Student: The target is the signal recognition particle 19 kDa protein from Mesangiospermae: MDGGGGDLRSTIKKWNVIYPVYLNSKKTVAEGRRIAASKACPDPTCIEIADCCSHLKIPYAIELDKAYPRDFFQVGRVRVQLKKDDGSPVNPAIKTKKQLMIQIAELVPKHHGRTKKQESAPSSSASGSSKNTKGGKKKK

The starting nanobody, numbered sequentially, is: QVQLQESGGGLVQAGGSLRLSCVASGRTISGSLVVWFRQAPGKERKFVAAIYKKLILYAESVKGRFTISRDNAKNTVHLQMNSLKPEDTAVYYCHSLDFATREQYWGKGTQVTVSS

Structure prediction before any mutation:
Amino acid sequence: MDGGGGDLRSTIKKWNVIYPVYLNSKKTVAEGRRIAASKACPDPTCIEIADCCSHLKIPYAIELDKAYPRDFFQVGRVRVQLKKDDGSPVNPAIKTKKQLMIQIAELVPKHHGRTKKQESAPSSSASGSSKNTKGGKKKK
Amino acid sequence: QVQLQESGGGLVQAGGSLRLSCVASGRTISGSLVVWFRQAPGKERKFVAAIYKKLILYAESVKGRFTISRDNAKNTVHLQMNSLKPEDTAVYYCHSLDFATREQYWGKGTQVTVSS
């Protein structure tokens, strides 16, 4: 039955698909990268890609049900809606899949989870900026 | 050093429930992506559920029956499994990815067996 414009499953199937490898600066084009290495980012995950879509106000759906390679960074894919049902862009600044991928790749390194890598409390060997030039770090 | 430990598996009758826990030691997982996978004998590992901050995802086969949640105070992620079916029989693994360090941690798994 056609006519119901609210069928989300039908709508999602026509959305564009982004695999993490498309944006991965550590992969070659032969391995699946689809943007220039200089515009790509290291080891994006589908979760990070989706979070960036949310920031950009792009509707998305993550698909993790598929069997996938053992490389965890390659797990999953993200379906993204570039255009509404009437053909207009969902985000006027993002008209193509490539534009979206480039913007995501710029955002991933700035992703909240990555910028929190600075632990508030260093380990027991904190700040040991020693003036001692001997390599005697051994305290046995 | 960092370890993930799953618990809560066991033998349960079809229609029953189990609650799995994944406890991290040596590092907080509140800012990490945590994923439950499962693997039946002779089958490839399959995604079950994932949680990262406010983001929660389920495999279609478990939607409406399983609930993933995080208890930051206890550094624990739970998987509540309701309405269990024999098809849910598998070893369930917890996996954590720390985006800042890119370090990955795996649990050794907990067996879930659902009998009719």

Tutor: Every structure and binding outcome here is computed rather than measured.

Student: In the first round, do the binder substitutions Y52M and R102H leave predicted binding intact?

Tutor: No, they impair it, and no reliable pose emerges. Y52 in CDR2 packs against target I47, while R102 in CDR3 forms a salt bridge with target E48 and a hydrogen bond to the D43 backbone. Histidine, shorter and mostly neutral, probably replaces arginine poorly, though either substitution could be responsible.

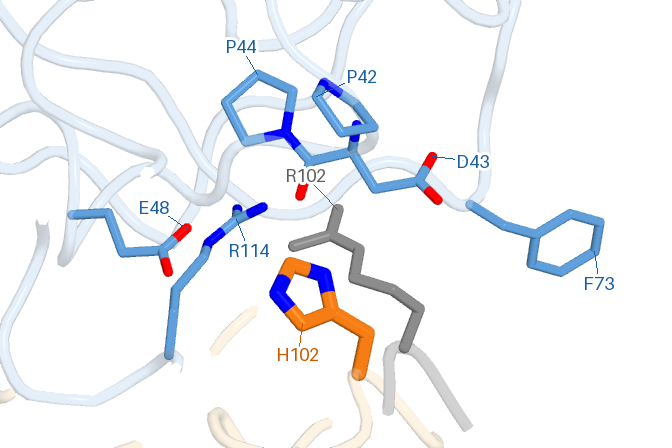
R102H near target D43, E48 and F73, with the old side chain gray, the new one orange and the target's residues blue. Each close-up shows one of several predicted models, with close polar atoms joined by dashes; the text goes by what most predictions agree on, which may be fewer bonds.

Student: With V35R, Y52W and F99L, would you expect a stronger or weaker binder?

Tutor: Weaker, without a trustworthy pose. V35 in CDR1 lies against target F72, and F99 in CDR3 against target T45, I47, E48 and G113. Arginine may bury a charge beside F72, and tryptophan may crowd I47.

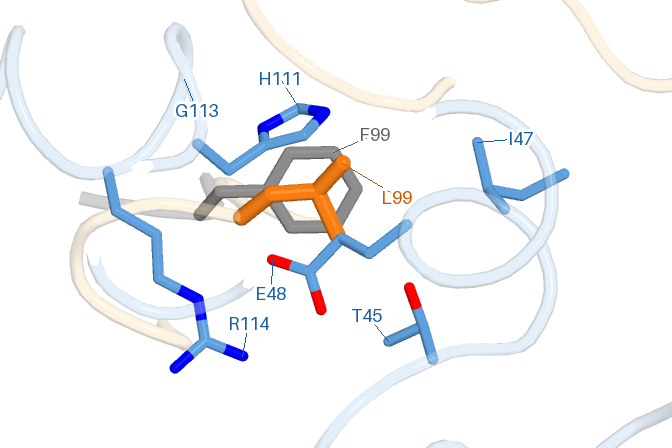
F99L laid onto the earlier pose, near target T45, I47 and E48.

Student: Say whether L57G, F99L and E103G raise predicted binding.

Tutor: They do, greatly, and this becomes the best design so far. In CDR2, L57 packs on target I62 and L64, whereas glycine only grazes L64 and D65. L99 keeps target T45 and I47, and position 103 makes no steady contact either way. The binder shifts, losing some hydrophobic contacts, and its K63 gains a salt bridge with target D65. Smaller side chains may permit this repositioning, but no single substitution can take the credit.

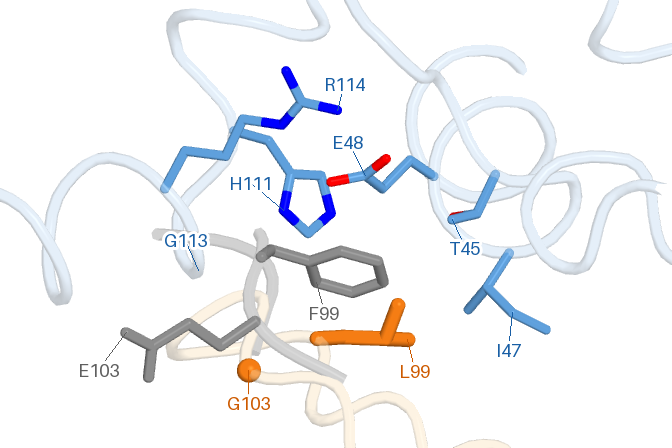
F99L and E103G, with target T45, I47 and E48.

Student: What is the net predicted effect of adding G57H, Y58F and L97I?

Tutor: A large loss, with no dependable pose. Binder G57 and Y58 brush target D65, and L97 in CDR3 rests on target F73. Histidine may fill space the shifted pose needs, or isoleucine's branching may fit F73 poorly.

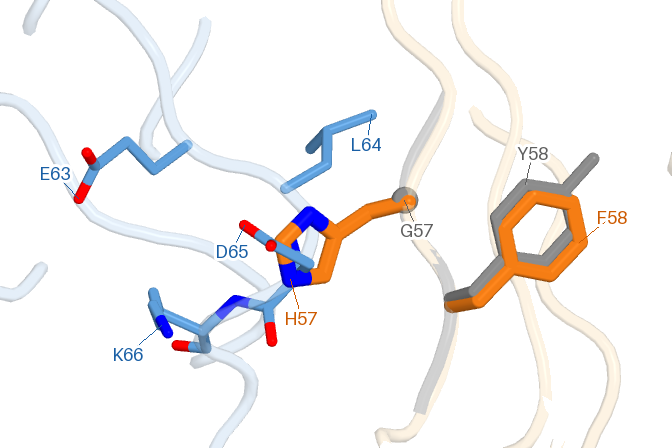
G57H and Y58F laid onto the earlier pose, near target L64 and D65.

Student: Classify I29L, G57M and A100V together as predicted to enhance affinity, reduce it or be neutral.

Tutor: Strongly affinity-reducing, and the pose is uncertain. Binder I29 has no steady contact, and A100 only skims target G113. Again a side chain replaces G57 beside target L64, hinting that room matters there.

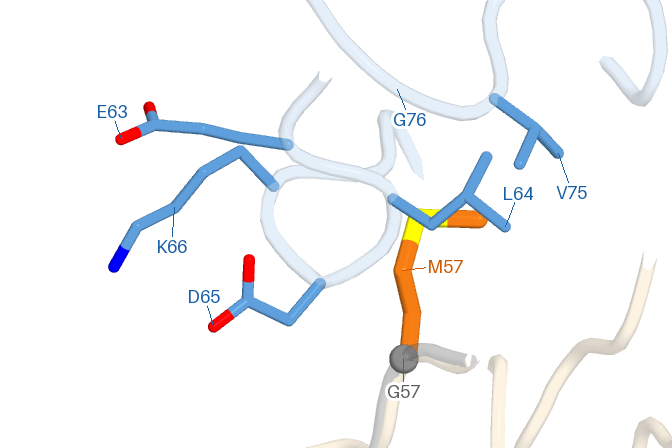
G57M laid onto the earlier pose, near target L64 and D65.

Student: Do Y52I, L55Y and R102S leave modelled binding intact?

Tutor: No, they impair it severely, leaving no credible pose. All three positions hold the target: Y52 at I47, L55 at I62 and L64, and R102 at D43 and E48. Serine cannot form the salt bridge, which plausibly contributes.

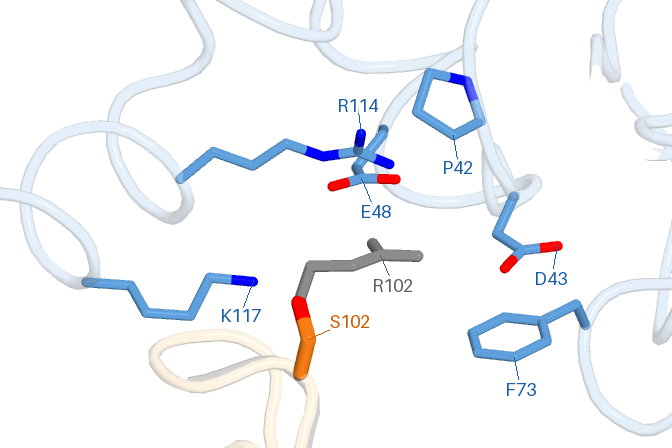
R102S laid onto the earlier pose, near target D43 and E48.

Student: Would I56T with Y58R give a stronger or weaker binder in the predictions?

Tutor: Stronger, and both carry forward. Before and after, these CDR2 positions only brush target L64 and D65, respectively. Elsewhere, binder V35 and F47 gain packing on target V75, while binder K63 nears the like-charged target K66. Arginine may suit the acidic D65, but no salt bridge appears, so the cause is unclear.

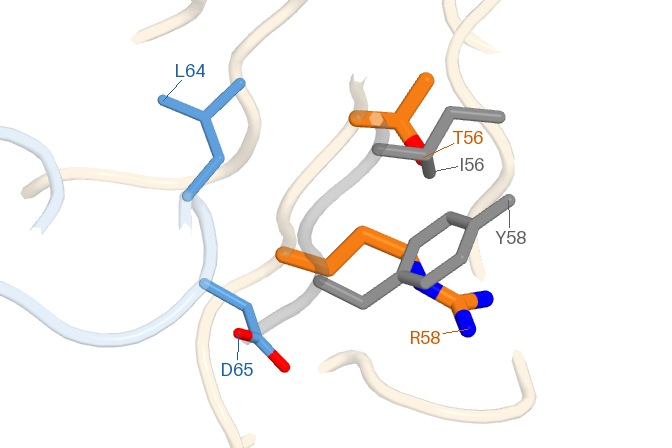
Y58R and I56T beside target L64 and D65.

Student: Say whether I51L, L97Q and T101S raise computed binding.

Tutor: They don't; they lower it sharply. L97 packs on target F73, but glutamine merely grazes F73 and T45, and binder W106 loses target F72. Position 51 still skims target L64, and 101 loses its faint touch on G113. A polar amide probably suits this aromatic patch less than leucine.

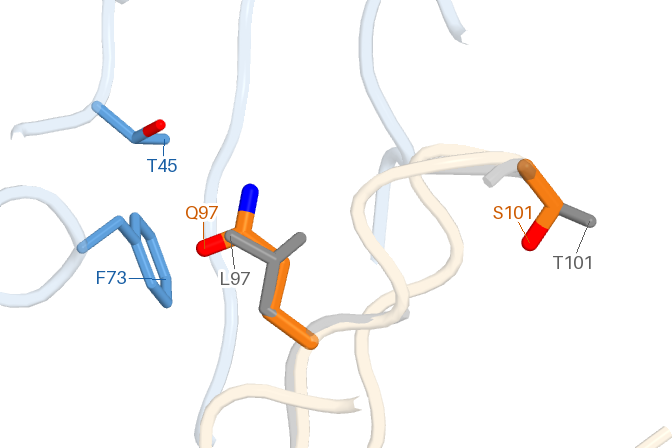
L97Q and T101S near target T45 and F73, with the old binder laid onto the new pose.

Student: What net effect is expected from L55E, G57N and A100P?

Tutor: A large loss, and no reliable pose. Glutamate would put a charge where L55 meets the hydrophobic target I62 and L64. Asparagine adds bulk at 57, and proline constrains CDR3 near target G113. Any of these could hurt.

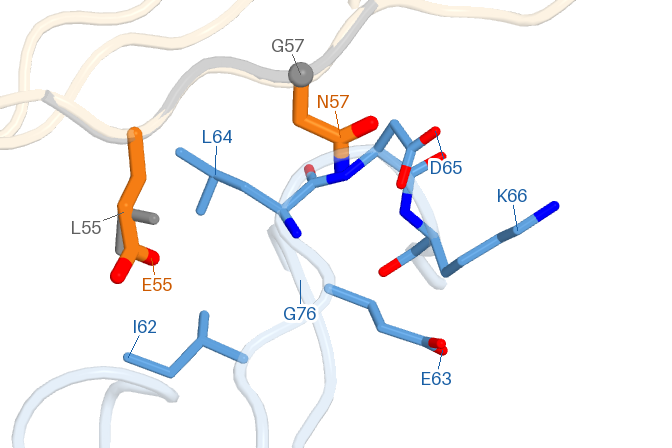
G57N and L55E laid onto the earlier pose, near target I62, L64 and D65.

Student: How would you classify the predicted affinity effect of I51V, L55F and R58K?

Tutor: Strongly affinity-reducing. F55 keeps target L64 but loses I62, suggesting that a flat ring fits there less well than leucine. Positions 51 and 58 keep their light touches, and new packing between binder L33 and target I47 does not rescue the design.

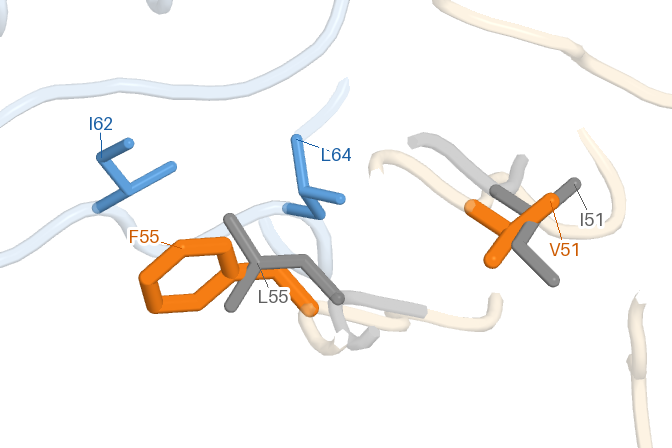
L55F and I51V beside target I62 and L64.

Student: Does predicted binding survive L33W, I51F and A100F intact?

Tutor: No, it falls steeply. L33 in CDR1 only grazes target L64, whereas tryptophan spreads across T45, C46, I47, L64, F72 and V75. But F51 loses its touch on L64, F100 just skims target H112 and G113, and binder Q104 leaves target F72. More contact need not mean better fit; the bulk may disturb neighbouring packing.

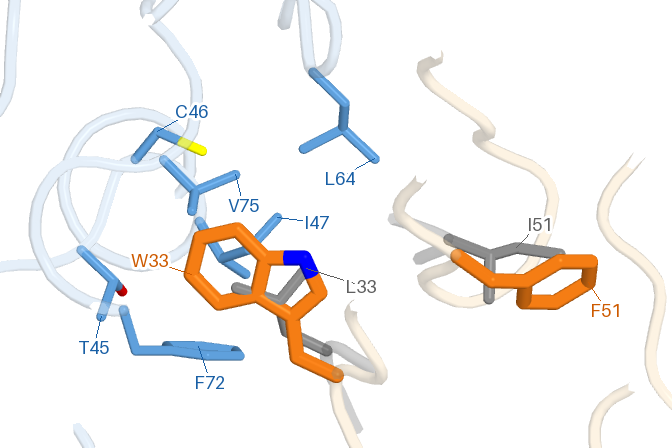
L33W and I51F, with target I47, L64, F72 and V75.

Student: With T56N and R102Q, is the modelled binder stronger or weaker?

Tutor: Weaker. Position 56 brushes target L64 either way. Q102 hydrogen-bonds to target E48 but gives up the salt bridge, the D43 backbone bond and packing on R114. Arginine's charge and reach seem worth having, even close to the positive R114.

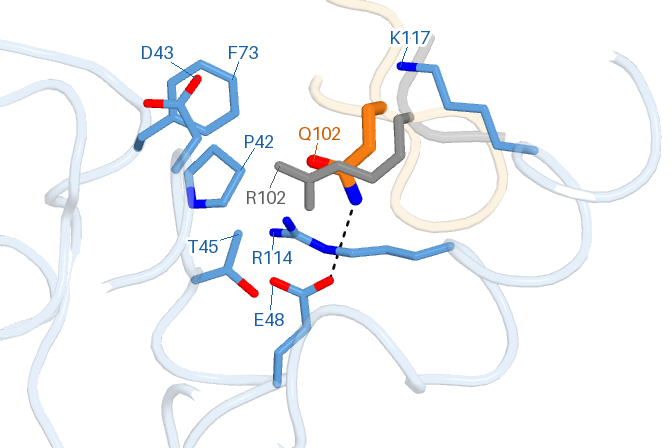
R102Q near target D43, E48 and R114.

Student: Say whether I51L, Y52L and T101D raise predicted binding.

Tutor: They don't; they lower it greatly. L52 still packs on target I47, L51 still grazes L64, and D101 lightly meets G113 and K117. The pose shifts and binder F47 gains target A67, but the contacts do not explain the drop.

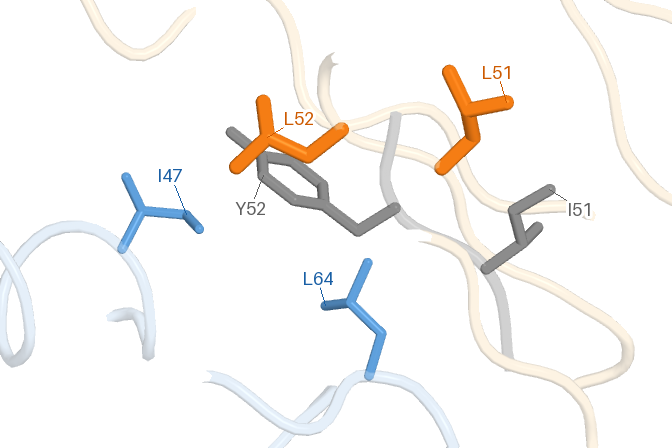
Y52L and I51L beside target I47 and L64.

Student: What is the net computed effect of A50K with I51Y?

Tutor: A large loss, without a convincing pose. Both CDR2 residues sit lightly against target L64, and A50 also borders V75. A long, charged lysine and a bulky tyrosine may not fit by this hydrophobic surface.

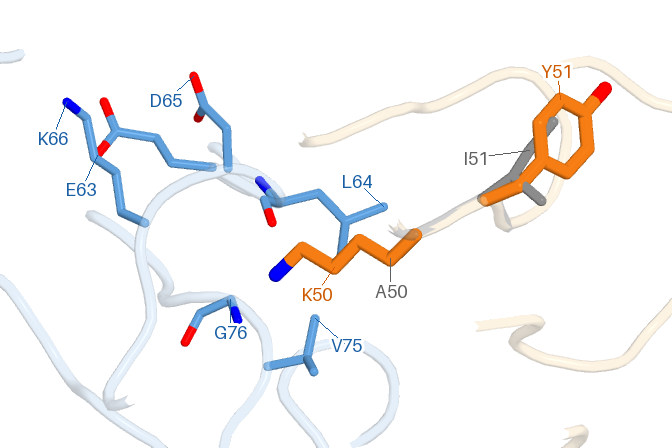
A50K and I51Y laid onto the earlier pose, near target L64 and V75.

Student: Classify G31D, L33I and L55I by their expected effect on affinity.

Tutor: Affinity-enhancing, so all three are kept. Position 31 stays without steady contact. I33 trades a faint touch on target L64 for packing on I47 and V75, and I55 retains I62 and L64. The pose shifts: binder F37 gains target A67, Y68 and P69, while binder V35 and F47 leave V75 and the salt bridge to target D65 breaks. The new packing may outweigh those losses.

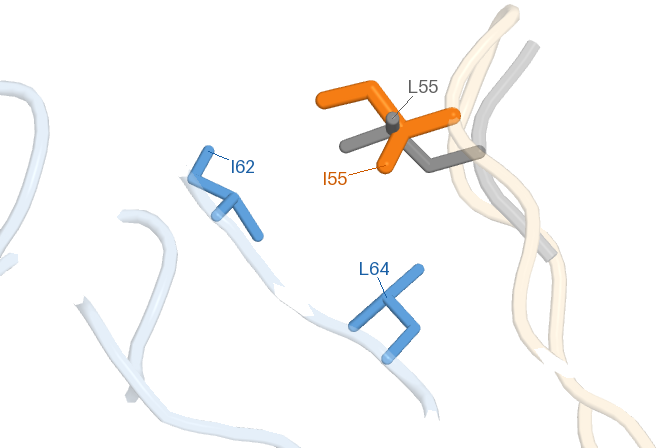
L55I beside target I62 and L64.

Student: Do I55V, R58K and R102F leave predicted binding intact?

Tutor: No, they impair it heavily, and the pose becomes unreliable. Valine may fall short of target I62 and L64, lysine keeps the charge near D65, and phenylalanine cannot reproduce R102's bonds to D43 and E48.

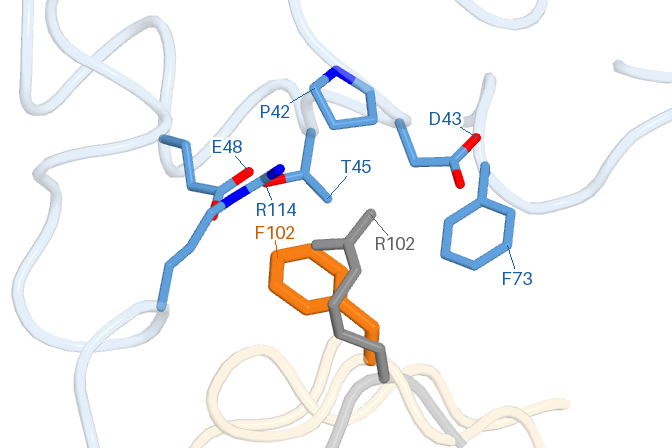
R102F near target D43, E48 and F73.

Student: Which design is best overall?

Tutor: The one carrying G31D, L33I, L55I, I56T, L57G, Y58R, F99L and E103G. It has a confidently modelled interface and is predicted to bind far better than the start: QVQLQESGGGLVQAGGSLRLSCVASGRTISDSIVVWFRQAPGKERKFVAAIYKKITGRAESVKGRFTISRDNAKNTVHLQMNSLKPEDTAVYYCHSLDLATRGQYWGKGTQVTVSS

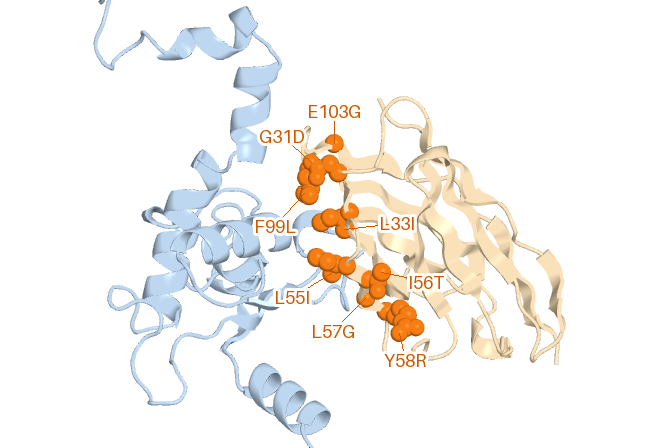
The whole final complex, with the target pale blue, the binder pale orange and side chains that differ from the start as orange spheres.

Student: What does this target want from a binder?

Tutor: The predictions favor hydrophobic packing with a charged anchor. That anchor is binder R102, bonded to target E48 and the D43 backbone. Medium-sized aliphatic side chains suit binder 33 against target I47 and V75, 55 against I62 and L64, 97 against F73, and 99 against T45 and I47. Binder Y52 also covers I47, while framework F37, F47 and W106 cover target D65 through P69 and F72.

The predictions favor keeping positions 50 and 57 small and retaining I51, Y52 and R102. They disfavor polar or charged residues at 35, 55 and 97, and large rings at 33 and 55. Since substitutions always come in groups, each preference remains an inference.